# Designing a minibinder for the sheet edge of a bacterial regulator

A methionine sits on the edge of a β-sheet, flanked by an arginine and a glycine, where a binder can reach both its greasy side chain and the backbone of its strand. It belongs to our target, a putative iron-only hydrogenase system regulator from bacteria.

Target sequence: MNNRIGVVGIVIEDSQQVDKINDILHVHAGVIAGRMGIPHPNGRDVNVISIVVDGTTDDIGSLTGKLGVLNGVSVKSALSKKTY

The starting minibinder has 94 residues: DSAKYKITIEVYAEDSDAEVAAIMEEIMLEIYILARDKDIEEGAKELRKYFSSLSGDIKAIVRVDGNNIIIDLTIKHNGKEYPFLIIIEFREKN

This is the structural model for those sequences.
Amino acid sequence: MNNRIGVVGIVIEDSQQVDKINDILHVHAGVIAGRMGIPHPNGRDVNVISIVVDGTTDDIGSLTGKLGVLNGVSVKSALSKKTY
Amino acid sequence: DSAKYKITIEVYAEDSDAEVAAIMEEIMLEIYILARDKDIEEGAKELRKYFSSLSGDIKAIVRVDGNNIIIDLTIKHNGKEYPFLIIIEFREKN
Repeated sequence: MNNRIGVVGIVIEDSQQVDKINDILHVHAGVIAGRMGIPHPNGRDVNVISIVVDGTTDDIGSLTGKLGVLNGVSVKSALSKKTY
Repeated sequence: DSAKYKITIEVYAEDSDAEVAAIMEEIMLEIYILARDKDIEEGAKELRKYFSSLSGDIKAIVRVDGNNIIIDLTIKHNGKEYPFLIIIEFREKN
């Protein structure tokens, strides 16, 4: 078993990237098990997407890598040490 | 891999606070861990047990509706209540 379960936080400061972000999430739907959108936390002009991921480190890394190259988008993940 | 169902979790919120959002992210992760290898009825049972163990500042009503578990959840933080709607879809693996 090589899957990890974890969360990926996506902070969006450039709202023009939202369509690209959704396209990337759609392409990687196979590793995405949950999603929460967090509009304007603390009233700030940013959006946050939290996702639950379940996949190999390679598959999760492909997702986070694609998101991380977008201007105005910051990505961080926390993955389980246990494999599933 | 031995699970009979693929589950997907959608969390909806109209309002947010950074600390509340972090709490909800942890809850979303725990929902997945508890329910990912169960059928819908066992999943609902485990989730009710989980929510009953949480702080009184977190209230949840867990319902089963067709192939979905629906959770009406409220987090109280700094005198304000933050409602969340959580939908967990169970789909047979084929």

That methionine is the target's Met36. The binder's first strand runs alongside it, with Ile9 and Val11 making backbone hydrogen bonds to the target's Ala33 and Arg35. The binder's first helix lies across the sheet, from the target's Asn42 loop to its Asp54.

Every structure and binding change here is a computer prediction, with none observed in an experiment. Each candidate is made by mutating the incumbent, the best binder so far, and is then compared with it.

## The strand edge and the start of the helix

The first candidate combines Ile7→Met, Val11→Glu and Ala13→Val, and its predicted hold on the target is far looser than the starting design's. No reliable pose emerges. Binder positions 7 and 13 had little or no contact, whereas Val11 rested against the target's Met36. A charge beside that methionine is a plausible culprit, though the mutations are not tested separately.

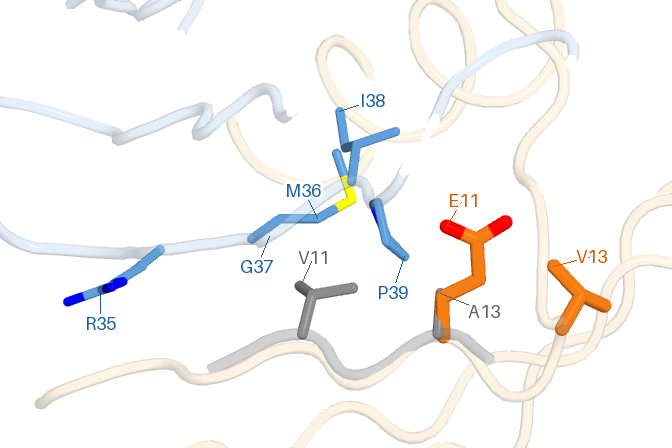
Val11→Glu and Ala13→Val laid onto the earlier pose near target residues Arg35 to Pro39, with old side chains gray, new ones orange and the target blue. Only one of the repeated predictions is pictured each time, with dashes for its possible hydrogen bonds; only those that persist from model to model count as bonds in the text.

Introduced at the start of the helix, Ala18→Leu is a predicted improvement for binding. Alanine offered only a backbone hydrogen bond to the target's Asn42. Leucine keeps it and reaches the target's Pro41, whose ring is a natural partner for a hydrophobic side chain. The binder's Asp17 also gains a hydrogen bond to Asn42. This candidate becomes the incumbent.

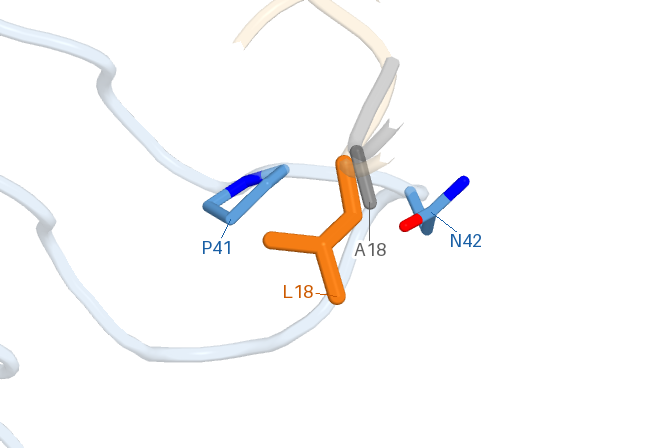
Ala18→Leu beside the target's Pro41 and Asn42.

For Ala21→Gly, the computed verdict is worse binding. Alanine's methyl group lay against the target's Ile38, while glycine only grazes Ile38 and Met36. The binder's Asp17 also loses its bond to Asn42. Those losses may explain the result in this background, and the alanine stays.

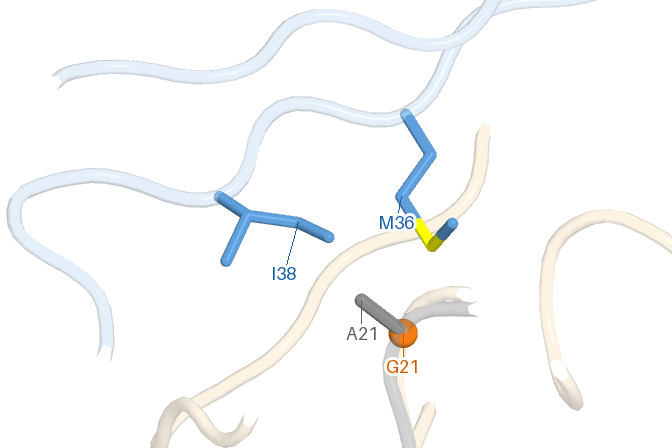
Ala21→Gly near the target's Met36 and Ile38.

## The mid-helix and its neighboring strand

The Leu29→Ile mutant is expected to bind far less avidly than the incumbent. Leucine touched the target's Gly6, Val7 and Val52, and isoleucine misses Val52. The binder's Met28 also comes away from the target's Gly34, Ser50 and Ile51, although binder Ile33 picks up target Ile5. Branching closer to the backbone seems to change how the helix sits.

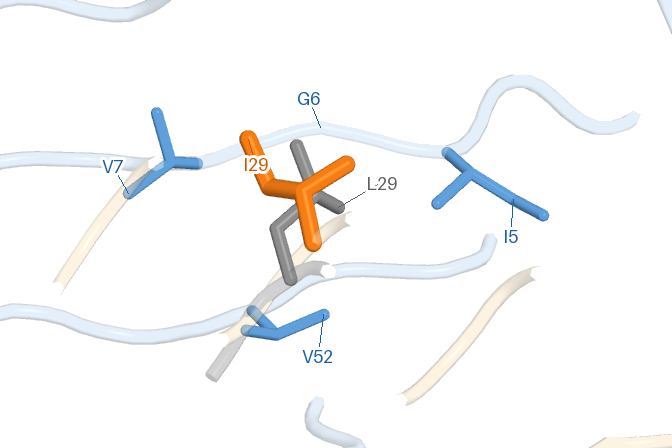
Leu29→Ile with the target's Ile5, Gly6, Val7 and Val52.

With Ile9→Asp in the binder's first strand, predicted affinity falls steeply. Isoleucine's backbone paired with the target's Ala33 and Arg35, but the aspartate variant cannot be placed with confidence. Aspartate is a poor strand former and costly to bury, either of which could undermine the pairing.

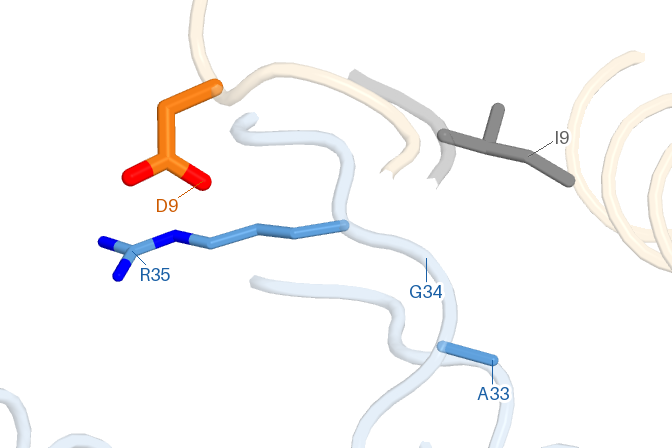
Ile9→Asp laid onto the earlier pose beside the target's Ala33, Gly34 and Arg35.

Judged against the incumbent, Ile9→His also has a much looser modelled grip. The backbone bonds survive, and histidine adds contact with the target's Gly34. However, the binder's Met28 loses Gly34 and Ile51, and its Leu29 loses Val52. The ring may be crowding the helix away from the sheet.

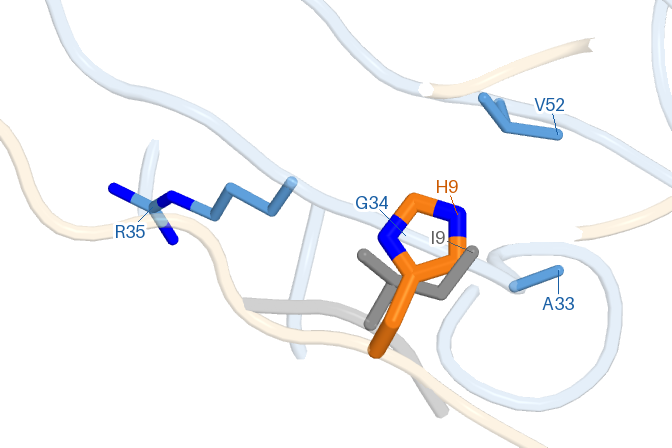
Ile9→His with the target's Ala33, Gly34, Arg35 and Val52.

Together, Lys6→Arg, Glu25→Ile and Arg36→Gln are a major predicted setback, and leave no trustworthy pose. The binder's Lys6 was peripheral, but its Glu25 hydrogen-bonded to the target's Ser50 and its Arg36 formed a salt bridge with the target's Asp54. Isoleucine's side chain cannot hydrogen-bond and glutamine has no charge, so either could be responsible.

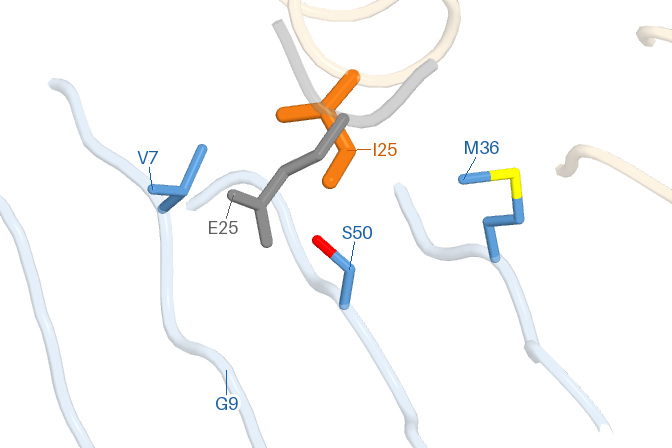
Glu25→Ile near the target's Val7, Gly9, Met36 and Ser50.

## Along the helix face

For Asp15→Ala, Leu18→Met and Tyr32→Phe, the computed verdict is much worse binding. Binder position 15 makes no lasting contact either way. Met18 still meets the target's Pro41 but drops the backbone bond to Asn42. Phe32 keeps tyrosine's packing on the target's Ile5, Ala33, Val52 and Asp54, but has no hydroxyl to bond with Asp54. The lost hydrogen bonds are the likeliest explanation.

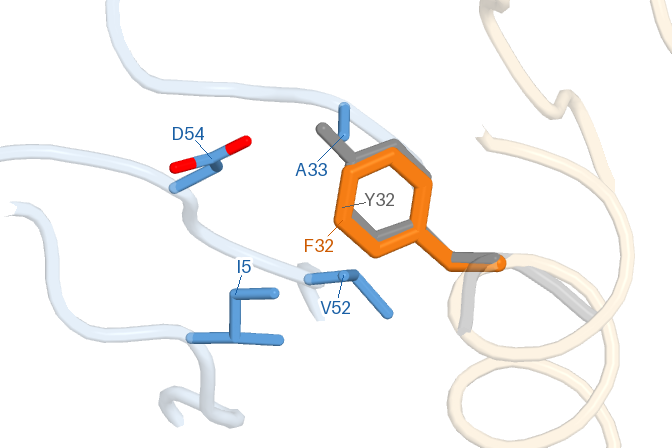
Tyr32→Phe among the target's Ile5, Ala33, Val52 and Asp54.

A mutant carrying Lys6→Tyr, Leu18→Tyr and Glu25→Val should, by prediction, bind far less avidly. Tyr6 finds no steady partner, and Tyr18 lies against the target's Pro41 and Asn42 without the backbone bond. Val25 retains the target's Val7 but gives up Ser50, while the binder's Leu29 slips off Val52. Again, hydrogen bonds disappear at more than one site, so the blame cannot be assigned.

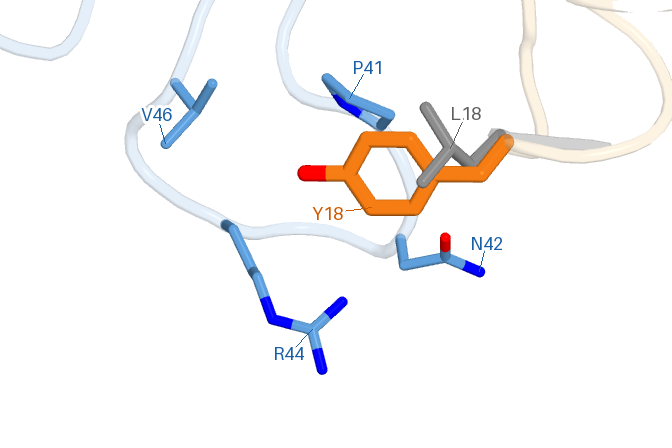
Leu18→Tyr near the target's Pro41, Asn42, Arg44 and Val46.

When Ile9→Phe, Glu10→Lys and Leu29→Arg enter the binder, modelled affinity falls. Phe9 keeps the strand pairing and adds packing on the target's Ala33, Gly34 and Val52, while Lys10, like the glutamate, only brushes Arg35. Arg29 holds just Val7 of leucine's partners, and the binder's Ala21, Glu25 and Met28 each shed contact. Phenylalanine may partly offset a charged residue ill suited to this hydrophobic patch.

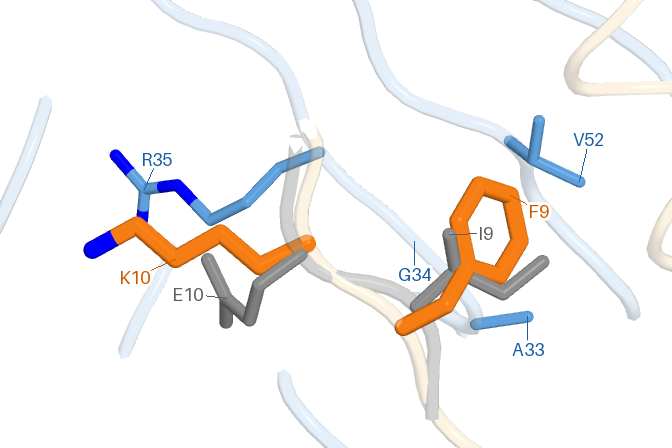
Ile9→Phe and Glu10→Lys beside the target's Ala33, Gly34, Arg35 and Val52.

With Glu25→Asp, Tyr32→Ser and Phe84→Met, the predicted hold is far looser, and no dependable pose is found. Aspartate shortens the reach toward the target's Ser50, serine removes the ring that covered Ile5 and Val52, and methionine replaces a ring resting on the target's Met36. Any of these could contribute.

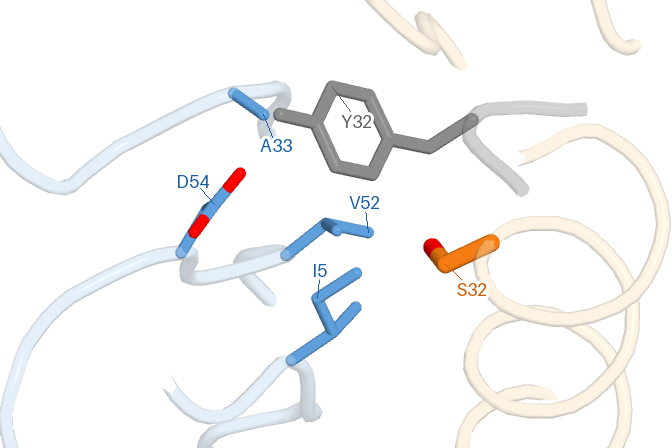
Tyr32→Ser with the target's Ile5, Ala33, Val52 and Asp54.

On its own, Tyr32→Trp is a severe setback for predicted binding. The model cannot settle on a complex, so there are no new contacts to inspect. Tryptophan is bulkier and lacks the hydroxyl that reached the target's Asp54, which suggests that being aromatic is not enough here.

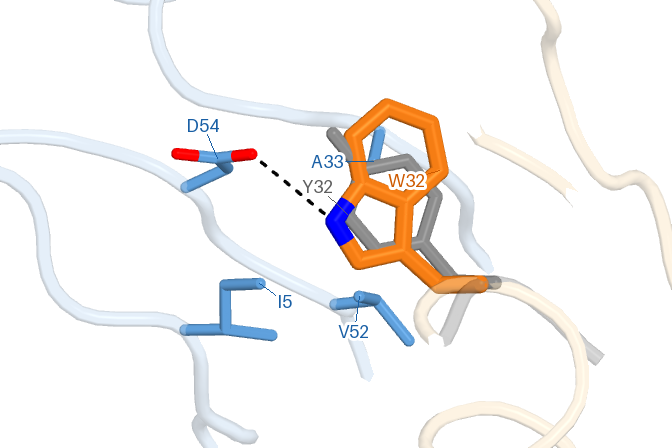
Tyr32→Trp with the target's Ile5, Ala33, Val52 and Asp54.

The computed verdict on Ser16→Gln, Leu29→Ala and Arg36→Met is sharply worse binding. Gln16 keeps serine's backbone bond to the target's Asn42 and adds contact with Ile38. But Ala29 hardly reaches the target's Val7 and Val52, and the binder's new Met36 touches Ile5 without the salt bridge to Asp54. The binder's Asp17 and Met28 lose contacts too, and the gains apparently cannot compensate.

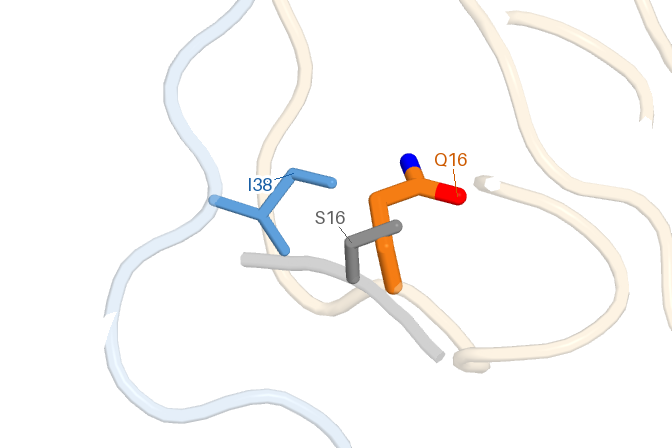
Ser16→Gln beside the target's Ile38.

The Ile9→Val, Glu25→Lys and Met28→Gln mutant is expected to bind much less avidly. Val9 preserves the strand pairing, but Lys25 keeps only the target's Val7 and loses Ser50. Gln28 forms its own hydrogen bonds to Ser50, yet retains only Val52 from methionine's broad footprint across the sheet. The binder's Leu29 loses Val52 as well. New polar bonds seem a poor exchange for that packing.

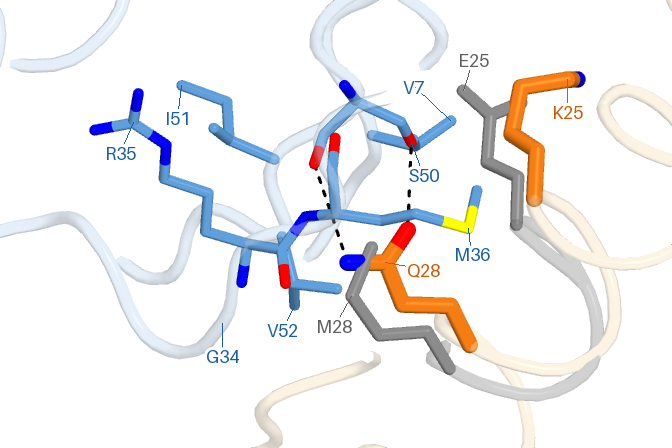
Met28→Gln and Glu25→Lys over the target's Val7, Gly34 to Met36 and Ser50 to Val52.

With Met24→Ser, Tyr32→Phe and Arg36→Pro, predicted affinity plunges and the pose becomes uncertain. The binder's Met24 covered the target's Met36, and its Tyr32 and Arg36 both engaged Asp54. The replacements shrink that cover and remove both polar groups, and proline may also distort the helix.

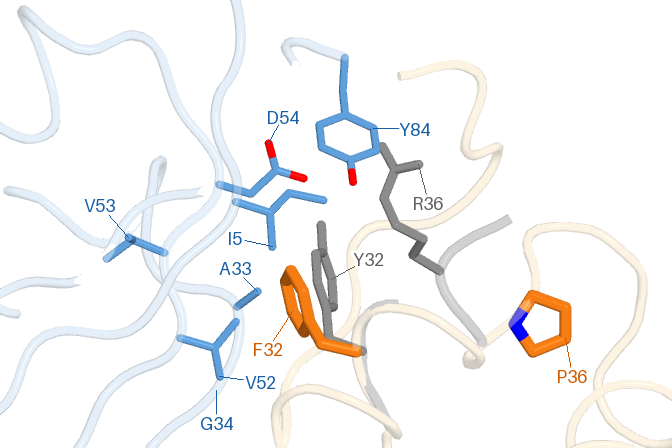
Tyr32→Phe and Arg36→Pro laid onto the earlier pose near the target's Ile5, Ala33, Val52 and Asp54.

## The Asn42 loop and the sheet beside it

Judged against the incumbent, a candidate with Ala13→Val, Asp17→Thr and Glu25→Thr has a firmer predicted hold. Val13 settles against the target's Met36, where alanine only skimmed Gly37 and Pro39. Thr17 trades a hydrogen bond to Asn42 for packing against it. Thr25 keeps both the Val7 contact and the Ser50 hydrogen bond, with a methyl and a hydroxyl that suit this mixed surface.

The binder's Met28 loses the target's Met36 and Ser50, evidently a tolerable cost. No single mutation can claim the gain, and all three pass into the new incumbent.

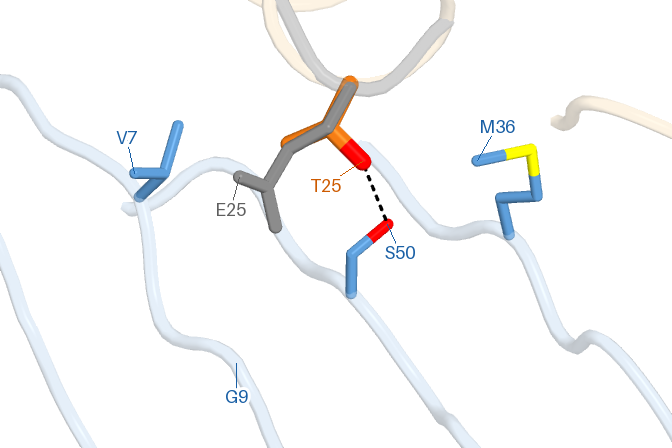
Glu25→Thr with the target's Val7, Gly9, Met36 and Ser50.

Introduced together, Ser2→Asn, Ser16→Ala and Ala21→Gly are a predicted improvement. Binder position 2 has no steady contact before or after, Ala16 keeps the backbone bond to the target's Asn42, and Gly21 again gives up the packing on Ile38. The contacts do not explain the gain. Gly21 was unfavorable alone, so either its companions outweigh it or the changed background accommodates it. This candidate takes over as incumbent.

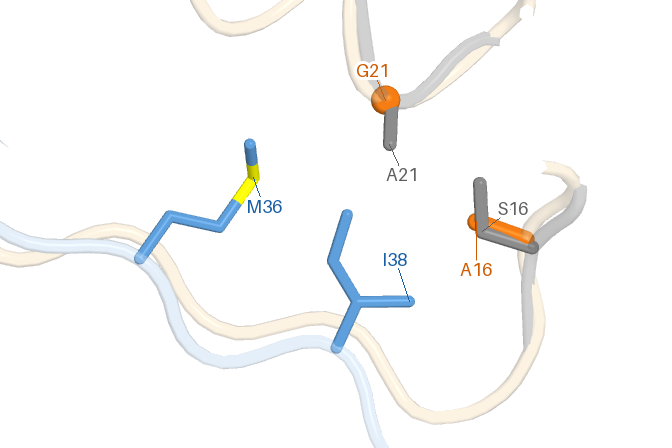
Ser16→Ala and Ala21→Gly near the target's Met36 and Ile38.

For Met28→Phe, the computed verdict is far worse binding. Phenylalanine keeps methionine's contacts with the target's Gly34, Arg35, Ile51 and Val52 and adds Met36, but the binder's Ala16 loses its backbone bond to Asn42. The rigid ring may shift the helix where flexible methionine could adapt.

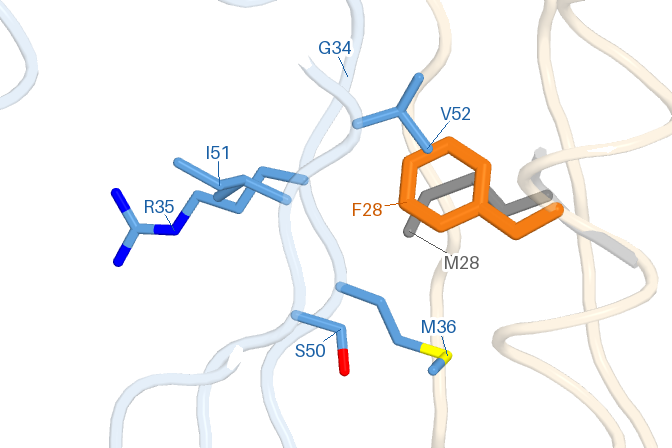
Met28→Phe over the target's Gly34 to Met36 and Ser50 to Val52.

## The whole interface

The best design overall carries Ser2→Asn, Ala13→Val, Ser16→Ala, Asp17→Thr, Ala18→Leu, Ala21→Gly and Glu25→Thr. It is predicted to bind far better than the starting design, with a confidently modelled interface.

Final sequence: DNAKYKITIEVYVEDATLEVGAIMTEIMLEIYILARDKDIEEGAKELRKYFSSLSGDIKAIVRVDGNNIIIDLTIKHNGKEYPFLIIIEFREKN

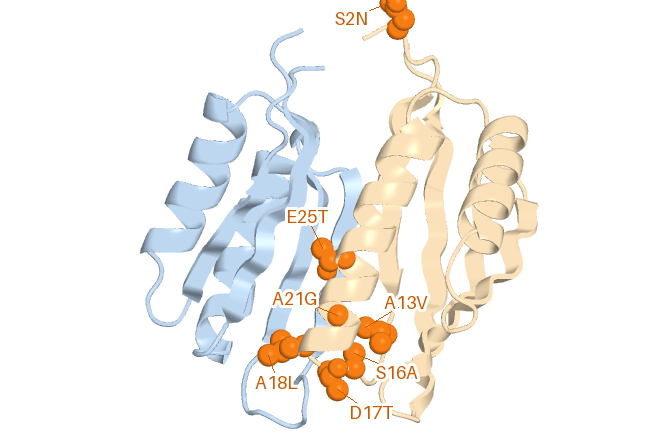
The final complex, with the target pale blue, the binder pale orange and side chains that differ from the start as orange spheres.

The predictions favor a binder that pairs with the target's Ala33 and Arg35 through hydrophobic, strand-friendly residues, here Ile9 and Val11. They favor nonpolar cover for the target's Met36, supplied by the binder's Val11, Val13, Met24 and Phe84. At the target's loop, the preferred arrangement is leucine at binder position 18 against Pro41, with backbone bonds to Asn42 intact.

Along the binder's helix, the favored side chains are one at position 25 that can touch the target's Val7 and hydrogen-bond to Ser50, a flexible methionine at 28, and a leucine at 29 that reaches Val52. Binder Tyr32 and Arg36 combine packing on the target's Ile5 with polar bonds to Asp54, though the arginine is never varied alone.

The predictions argue against aspartate or histidine at binder position 9, larger rings at 28 or 32, and earlier branching at 29. Above all, they caution against gaining a local contact at the cost of hydrogen bonds and packing elsewhere along the interface.